# Designing a minibinder against a Campylobacter mercury transporter

A leucine sits between two cysteines near the start of a helix in this Campylobacter mercury transporter. Our starting design, a three-helix minibinder of 63 residues, gathers around it.

Target sequence: MRKFIIILLFCSSVFANKTYEIKVDGMHCPLCTAMVRGAVLKVKGIIKARATLDDKMLRVEAEDSVEKQSILDAIATTGYKGEFIE

Starting binder: SSFYEEAYRFFKRNMKDWSLENMRQTLREIEEDYKTSSEEAKEKIAKIIDLIKEVIKKKEANQ

Computed backbone of the complex, before any changes:
Amino acid sequence: MRKFIIILLFCSSVFANKTYEIKVDGMHCPLCTAMVRGAVLKVKGIIKARATLDDKMLRVEAEDSVEKQSILDAIATTGYKGEFIE
Amino acid sequence: SSFYEEAYRFFKRNMKDWSLENMRQTLREIEEDYKTSSEEAKEKIAKIIDLIKEVIKKKEANQ
């Protein structure tokens, strides 16, 4: 007697994009926010980035495969340093 | 000031590889900041705005 084990693993696994908050204390002016945001958007897999001067935060939506270090490296090209907020 | 010169060089060096969407959003953000800047800062920011507009125009012509 053969048992048909049909494991329908519905890959309804939602590949939710990840959201990150990164403090960039060096951002002191509107040009700083534009530089940081623009540099991070060049990283493959970044979907959205928004930088705000009031709290010196970069908020990033990224594909799950994006390495955190890639985001930090991108920020570093501006001459600023980023720190992820948990 | 050396900060505005550094910012200008950053965009000139790095923006060529950016998407048009990224360039256009960057331009909108800097133009918004221009509106609230001091008169001294406006002169320097205007040069950066002109640079970004030129890069966008060049990319549009090649697309």
């Amino acid at each position: 007697m053969r048992k048909f084990i049909i494991i329908l693993l519905f890959c309804s696994s939602v590949f939710a994009n990840k959201t990150y908050e990164i403090k960039v204390d060096g951002m002191h002016c509107p040009l700083c926010t534009a530089m940081v945001r623009g540099a991070v958007l060049k990283v493959k897999g970044i979907i959205k980035a928004r930088a705000t001067l009031d709290d010196k935060m970069l908020r990033v939506e990224a594909e799950d495969s994006v390495e955190k270090q890639s985001i930090l490296d991108a920020i570093a090209t501006t001459g600023y340093k980023g720190e992820f907020i948990e | 000031s050396s900060f505005y010169e550094e910012a200008y060089r950053f965009f000139k060096r790095n923006m060529k590889d950016w998407s048009l969407e990224n360039m256009r959003q960057t331009l909108r953000e800097i133009e918004e900041d221009y509106k609230t800047s001091s008169e001294e800062a406006k002169e320097k920011i205007a040069k950066i705005i002109d640079l970004i507009k030129e890069v966008i125009k060049k990319k549009e012509a090649n697309q």

Every structure and binding outcome here is computed, and none is measured. Each candidate makes one replacement in the binder and is compared with the baseline, the best design so far. A replacement is carried forward only if it improves on that baseline.

(1) The binder's Ile48, in helix 3, rests against target Leu31. What does I48M do to binding? It is predicted to impair it. Methionine still reaches Leu31 and binder Ile45 picks up target Pro30, but binder Phe3 loses Leu31. The longer, more flexible chain may disturb the packing around that leucine.

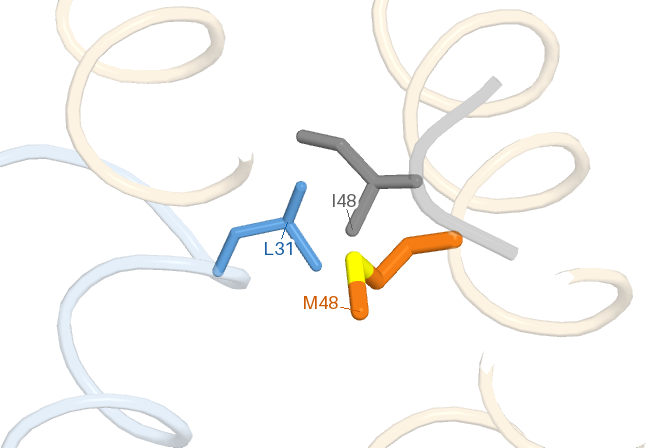
I48M beside target Leu31, with the old side chain gray, the new one orange and the target blue. In every panel, a dashed line is a polar contact in that particular model; the description keeps to bonds found in a majority of the models.

(2) Binder Phe10, in helix 1, lies against target Met35 and Thr78. Does F10L favor or disfavor binding? The prediction strongly disfavors it. The binder can no longer be placed reliably, which suggests that leucine is a poor substitute for the broad, flat ring.

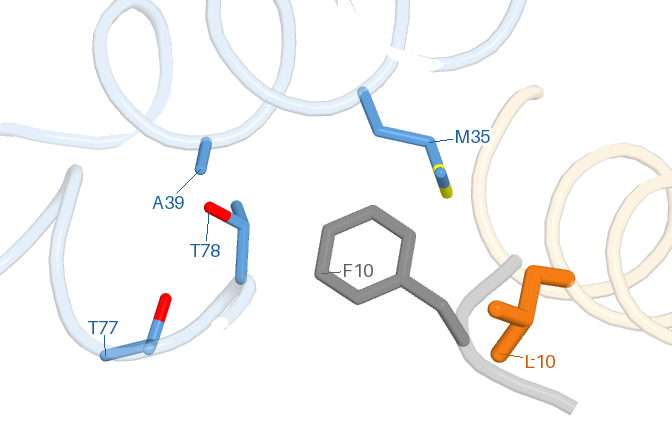
F10L with target Met35, Thr77 and Thr78.

(3) In helix 2, binder Thr26 hydrogen-bonds to target Arg37. Does T26D undermine what the baseline does well? Yes, predicted binding weakens. Aspartate forms a salt bridge with Arg37 and touches target Ala34, but among other shifts, binder Asn22 loses its bond to target Gly38 and binder Ile30 leaves Ala34. The rearrangement may cost more than the charge pair returns.

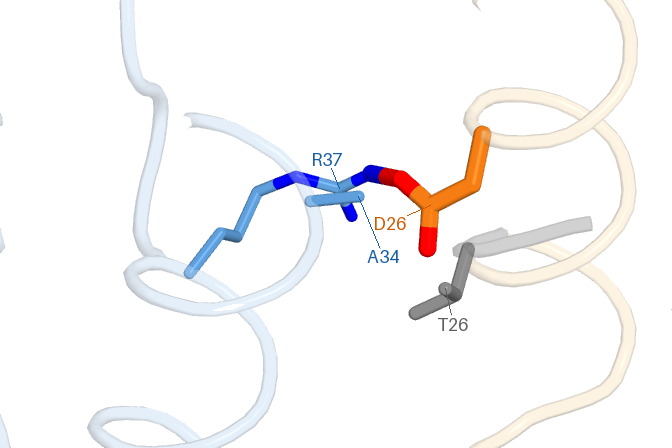
T26D with target Ala34 and Arg37.

(4) Next door, binder Gln25 leans on target Arg37. How does Q25D affect binding? It is expected to impair it. A salt bridge to Arg37 appears, while binder Asn22 again loses its bond to target Gly38. A short, charged side chain may pull helix 2 out of position.

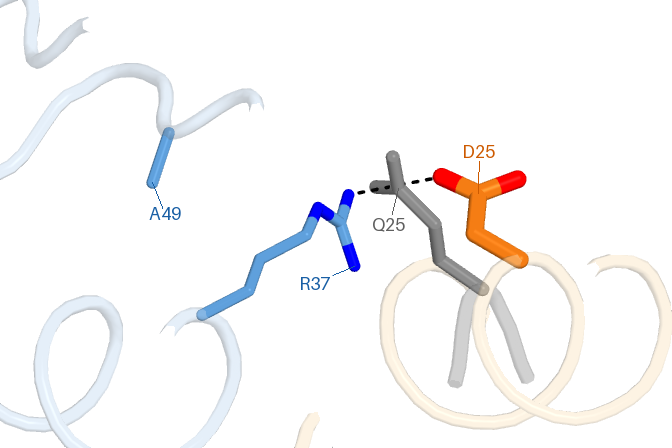
Q25D with target Arg37 and Ala49.

(5) Binder Tyr4, early in helix 1, contacts target Leu31. Is Y4L favorable or unfavorable? It is computed to be very unfavorable. The new leucine only grazes Leu31, probably because it lacks the reach of the ring.

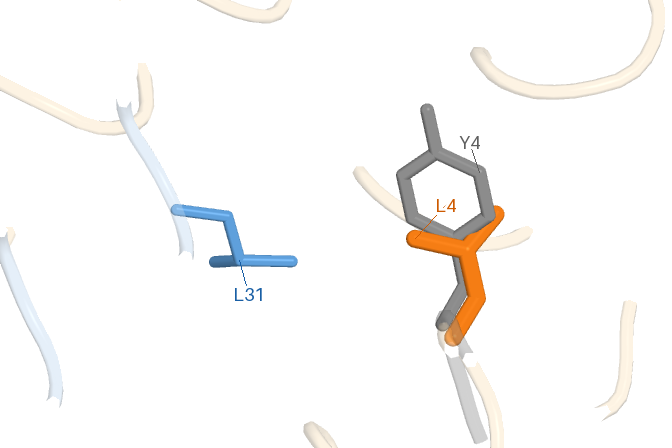
Y4L with target Leu31.

(6) Binder Asn22, in helix 2, hydrogen-bonds to the backbone of target Gly38 and touches target Leu41. Does N22L undercut the baseline? Yes, modelled binding falls. Leucine keeps the Leu41 contact but cannot make the hydrogen bond, hinting that this spot suits a small polar group.

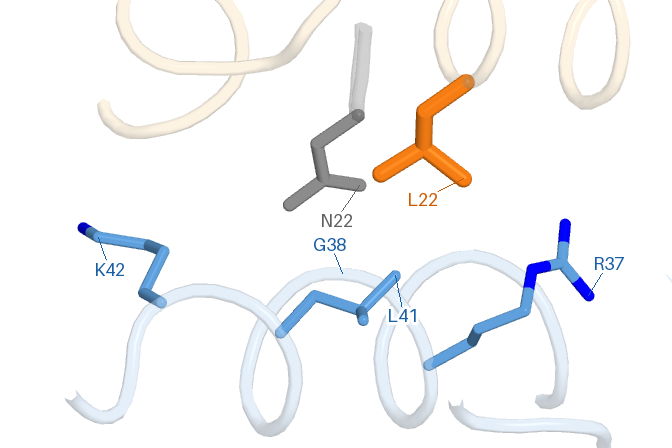
N22L with target Gly38 and Leu41.

(7) What does N22Y do in place of that same asparagine, by target Gly38 and Leu41? It impairs predicted binding. Tyrosine bonds to the backbone of target Ala34 and Gly38 and lies against Arg37, Gly38 and Leu41. Other contacts appear too, but binder Gln25 leaves Arg37 and binder Ile30 leaves Ala34. The bulky ring may make its contacts at its neighbors' expense.

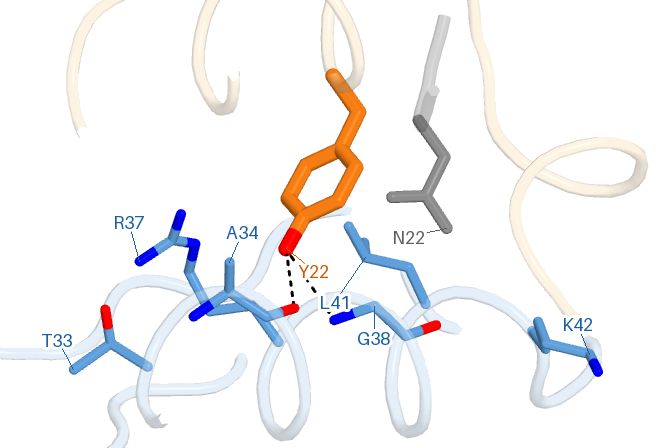
N22Y with target Ala34, Arg37, Gly38 and Leu41.

(8) Back at binder Thr26, the hydrogen-bond partner of target Arg37, does T26E help or hinder binding? It is predicted to hinder it severely, and no dependable bound arrangement emerges. Both acids fare worse than threonine, perhaps because they crowd negative charge beside binder Glu29, which already pairs with Arg37.

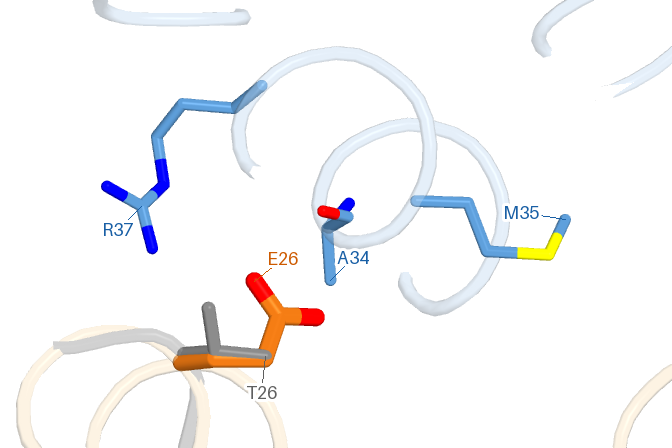
T26E laid onto the earlier design's pose, with target Ala34, Met35 and Arg37.

(9) Binder Trp18, in a loop, covers target Gly38 and Lys42. Does W18D undermine the baseline? Yes, predicted binding drops sharply, and the binder's position becomes uncertain. Glycine leaves room for a large ring to lie close, and a small acid probably cannot fill it, even with a lysine nearby.

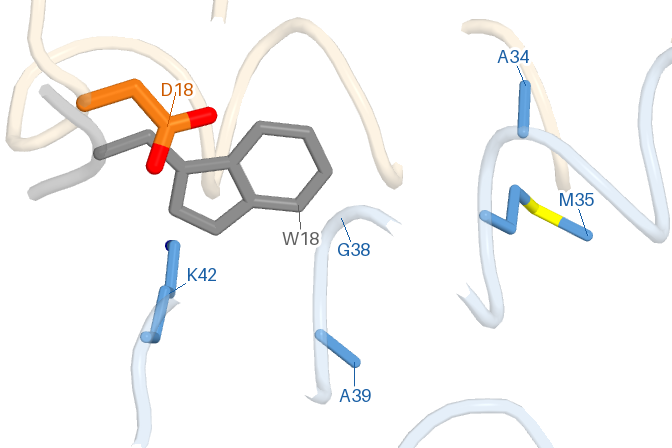
W18D with target Gly38, Ala39 and Lys42.

(10) Binder Val55, in helix 3, has no consistent contact with the target. What does V55F do to binding? It is predicted to enhance it, and joins the baseline. Phenylalanine makes no consistent contact either, so the interface doesn't explain the gain. Better packing within the binder is one possibility.

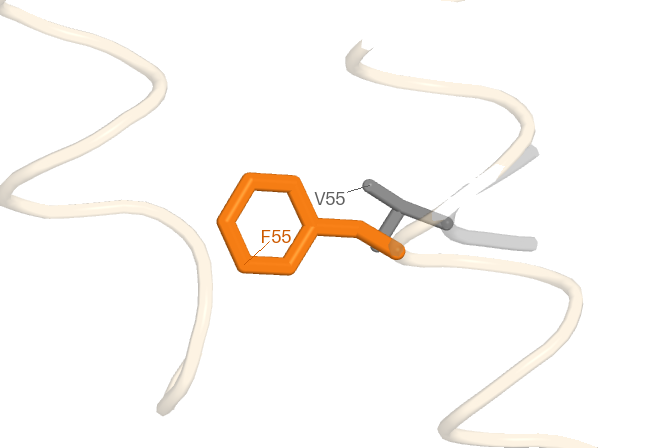
V55F, with no target residue close enough to draw.

(11) Binder Gln25 still rests on target Arg37. Does Q25R favor or disfavor binding? The prediction disfavors it. The contact remains, but now brings positive charges together, which likely repel. Since aspartate also loses here, a neutral side chain seems to fit better.

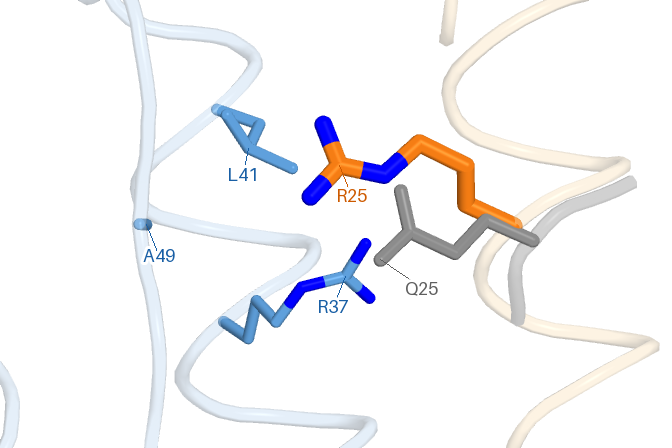
Q25R with target Arg37, Leu41 and Ala49.

(12) Binder Phe11, in helix 1, presses against target Leu31 and Met35. Does F11L erode the baseline's fit? Yes, the computed loss is large. The candidate has no reliable placement, suggesting that this hydrophobic patch needs the larger ring to fill it.

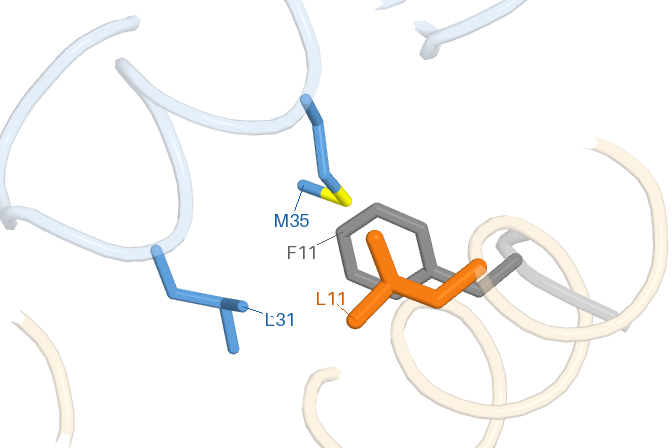
F11L with target Leu31 and Met35.

(13) With V55F in place, binder Asn22 still engages target Gly38 and Leu41. What does N22L do on this baseline? It greatly impairs predicted binding. Leucine again keeps only Leu41, and this time binder Ile30 also leaves target Ala34. The compact amide again looks the better match.

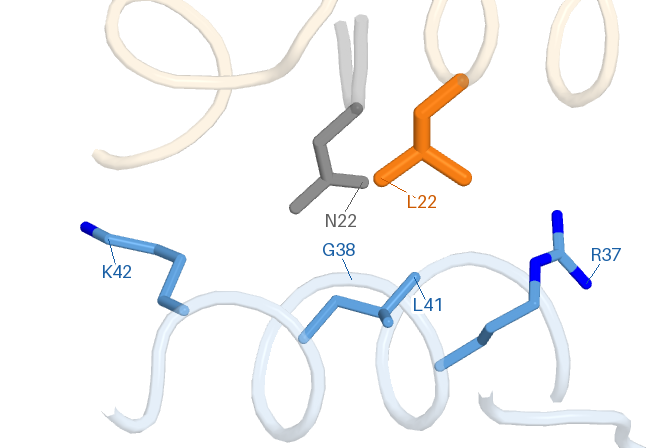
N22L with target Arg37, Gly38, Leu41 and Lys42.

(14) Binder Phe10 now touches target Met35, Thr77 and Thr78. Is F10V good or bad for binding? It is predicted to be very damaging. As with leucine, no convincing complex results, and valine is probably too small to span these residues.

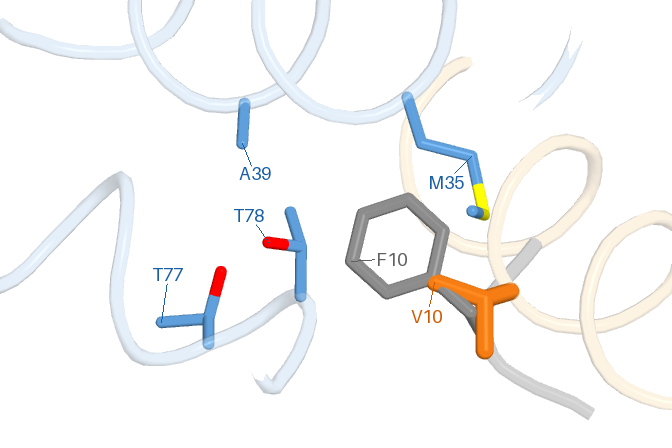
F10V with target Met35, Thr77 and Thr78.

(15) Binder Glu6, in helix 1, makes no lasting contact with the target. Does E6Y undermine the baseline? No, it builds on it, improving predicted binding, and is carried forward. Tyrosine lies against target Met35 and Thr78 and hydrogen-bonds to the Thr78 backbone. Widening the interface apparently outweighs binder Ala7 losing target Leu31.

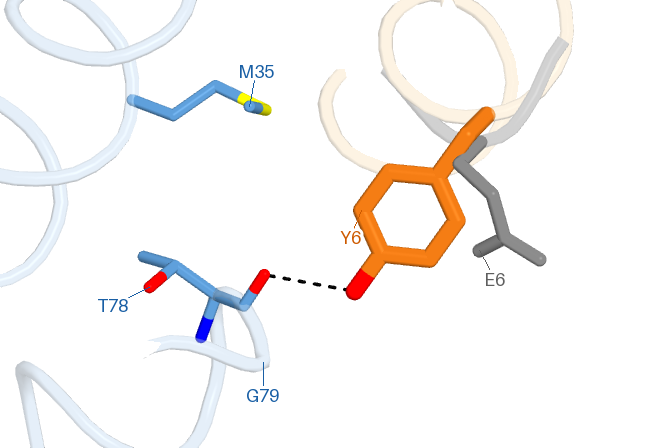
E6Y with target Met35, Thr78 and Gly79.

(16) Binder Asp33, in helix 2, touches target Pro30. How does D33Y change binding? It enhances modelled binding and enters the baseline. The ring spreads across target Cys29, Pro30 and Leu31, a largely nonpolar surface that plausibly suits it better than a charge. Among other shifts, binder Ala7 regains Leu31, and binder Asn22 moves its hydrogen bond from target Gly38 to Arg37.

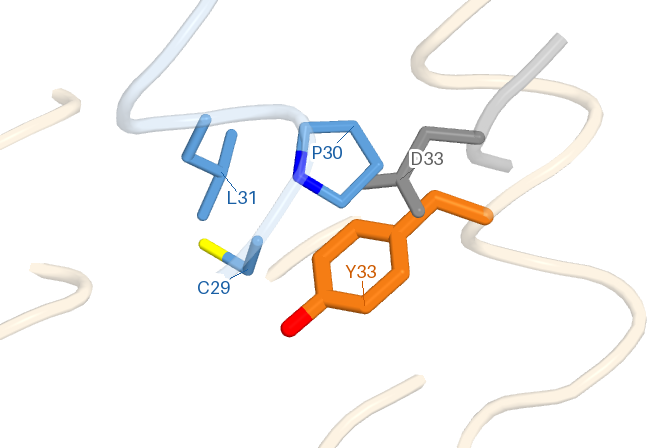
D33Y with target Cys29, Pro30 and Leu31.

(17) In this baseline, binder Phe10 sits on target Met35 and Thr78. Does F10Y favor or disfavor binding? It is predicted to do neither, so phenylalanine stays. Tyrosine keeps those contacts and adds a hydrogen bond to target Thr77, which may only repay the cost of taking its hydroxyl out of water.

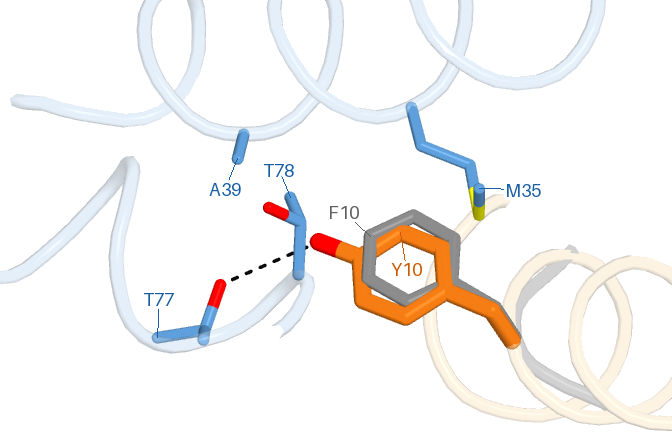
F10Y with target Met35, Thr77 and Thr78.

(18) Does F10I undermine what that same phenylalanine achieves against target Met35 and Thr78? Yes, expected binding is far weaker. Isoleucine touches both, and binder Arg13 gains a bond to the backbone of target Thr77. However, binder Tyr6, Ala7 and Asn22 lose target Met35, Leu31 and Arg37, respectively. A flat ring here may help seat the rest of the interface.

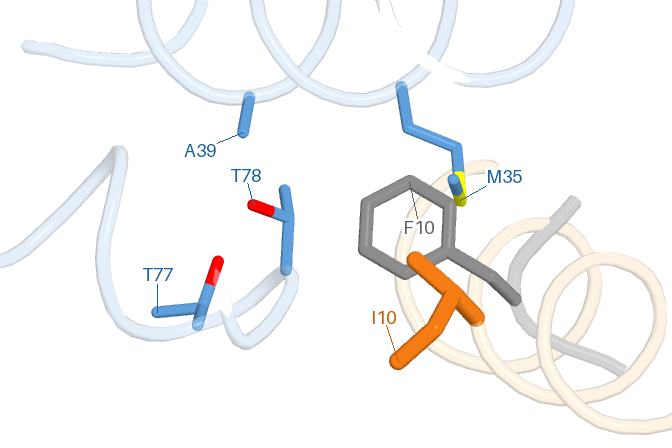
F10I with target Met35, Thr77 and Thr78.

(19) Binder Tyr33 covers target Cys29, Pro30 and Leu31. What does Y33F do to binding? It leaves predicted binding about the same, so tyrosine stays. Phenylalanine covers the same residues, implying that the ring matters more than the hydroxyl.

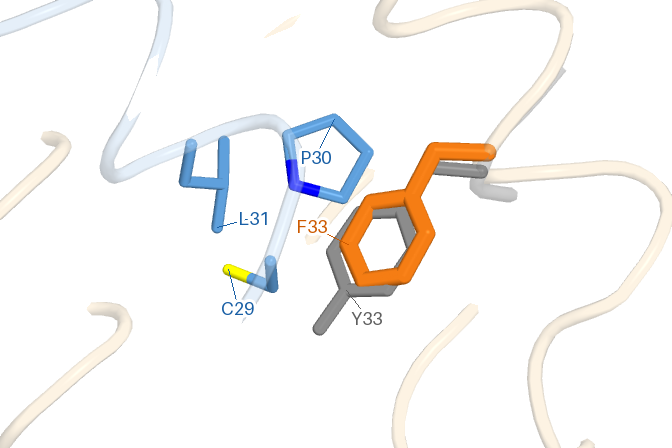
Y33F with target Cys29, Pro30 and Leu31.

The best design overall is candidate 16, which carries E6Y/D33Y/V55F. It has a confidently modelled interface and is predicted to bind far better than the start.

Final binder: SSFYEYAYRFFKRNMKDWSLENMRQTLREIEEYYKTSSEEAKEKIAKIIDLIKEFIKKKEANQ

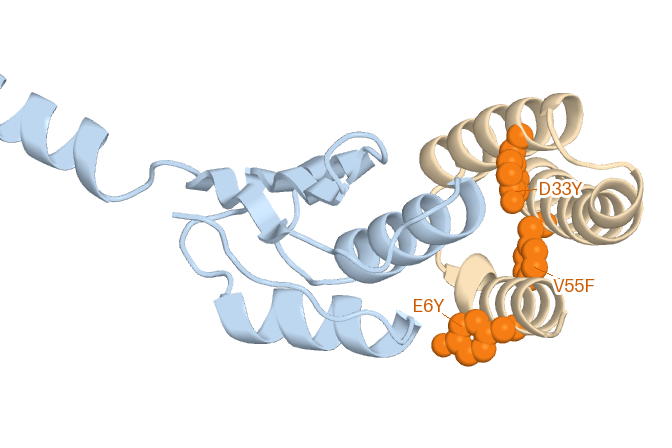
The final complex, with the target pale blue, the binder pale orange and the side chains of E6Y/D33Y/V55F as orange spheres.

So what does this target want from a binder? The predictions favor aromatic rings over its nonpolar surface. Binder Tyr4 meets target Leu31, Tyr6 and Phe10 share target Met35 and Thr78, Phe11 covers target Ala34 and Met35, and Trp18 lies over target Gly38 and Lys42. Binder Tyr33 caps the target from Cys29 to Leu31. Phenylalanine and tyrosine serve about equally at binder positions 10 and 33. In helix 3, the predictions prefer isoleucine to methionine at 48 and, away from the interface, phenylalanine to valine at 55.

Around target Arg37, they favor the binder's neutral, polar Asn22, Gln25 and Thr26. Binder Glu29 supplies a salt bridge there, and binder Phe3 lies against the target's cysteine pair, though neither is varied here. The changes to avoid, going by these predictions, are trading the rings at binder positions 4, 10, 11 or 18 for smaller side chains, putting leucine or tyrosine at 22, and adding either charge at 25 or an acid at 26, even when that makes a new salt bridge.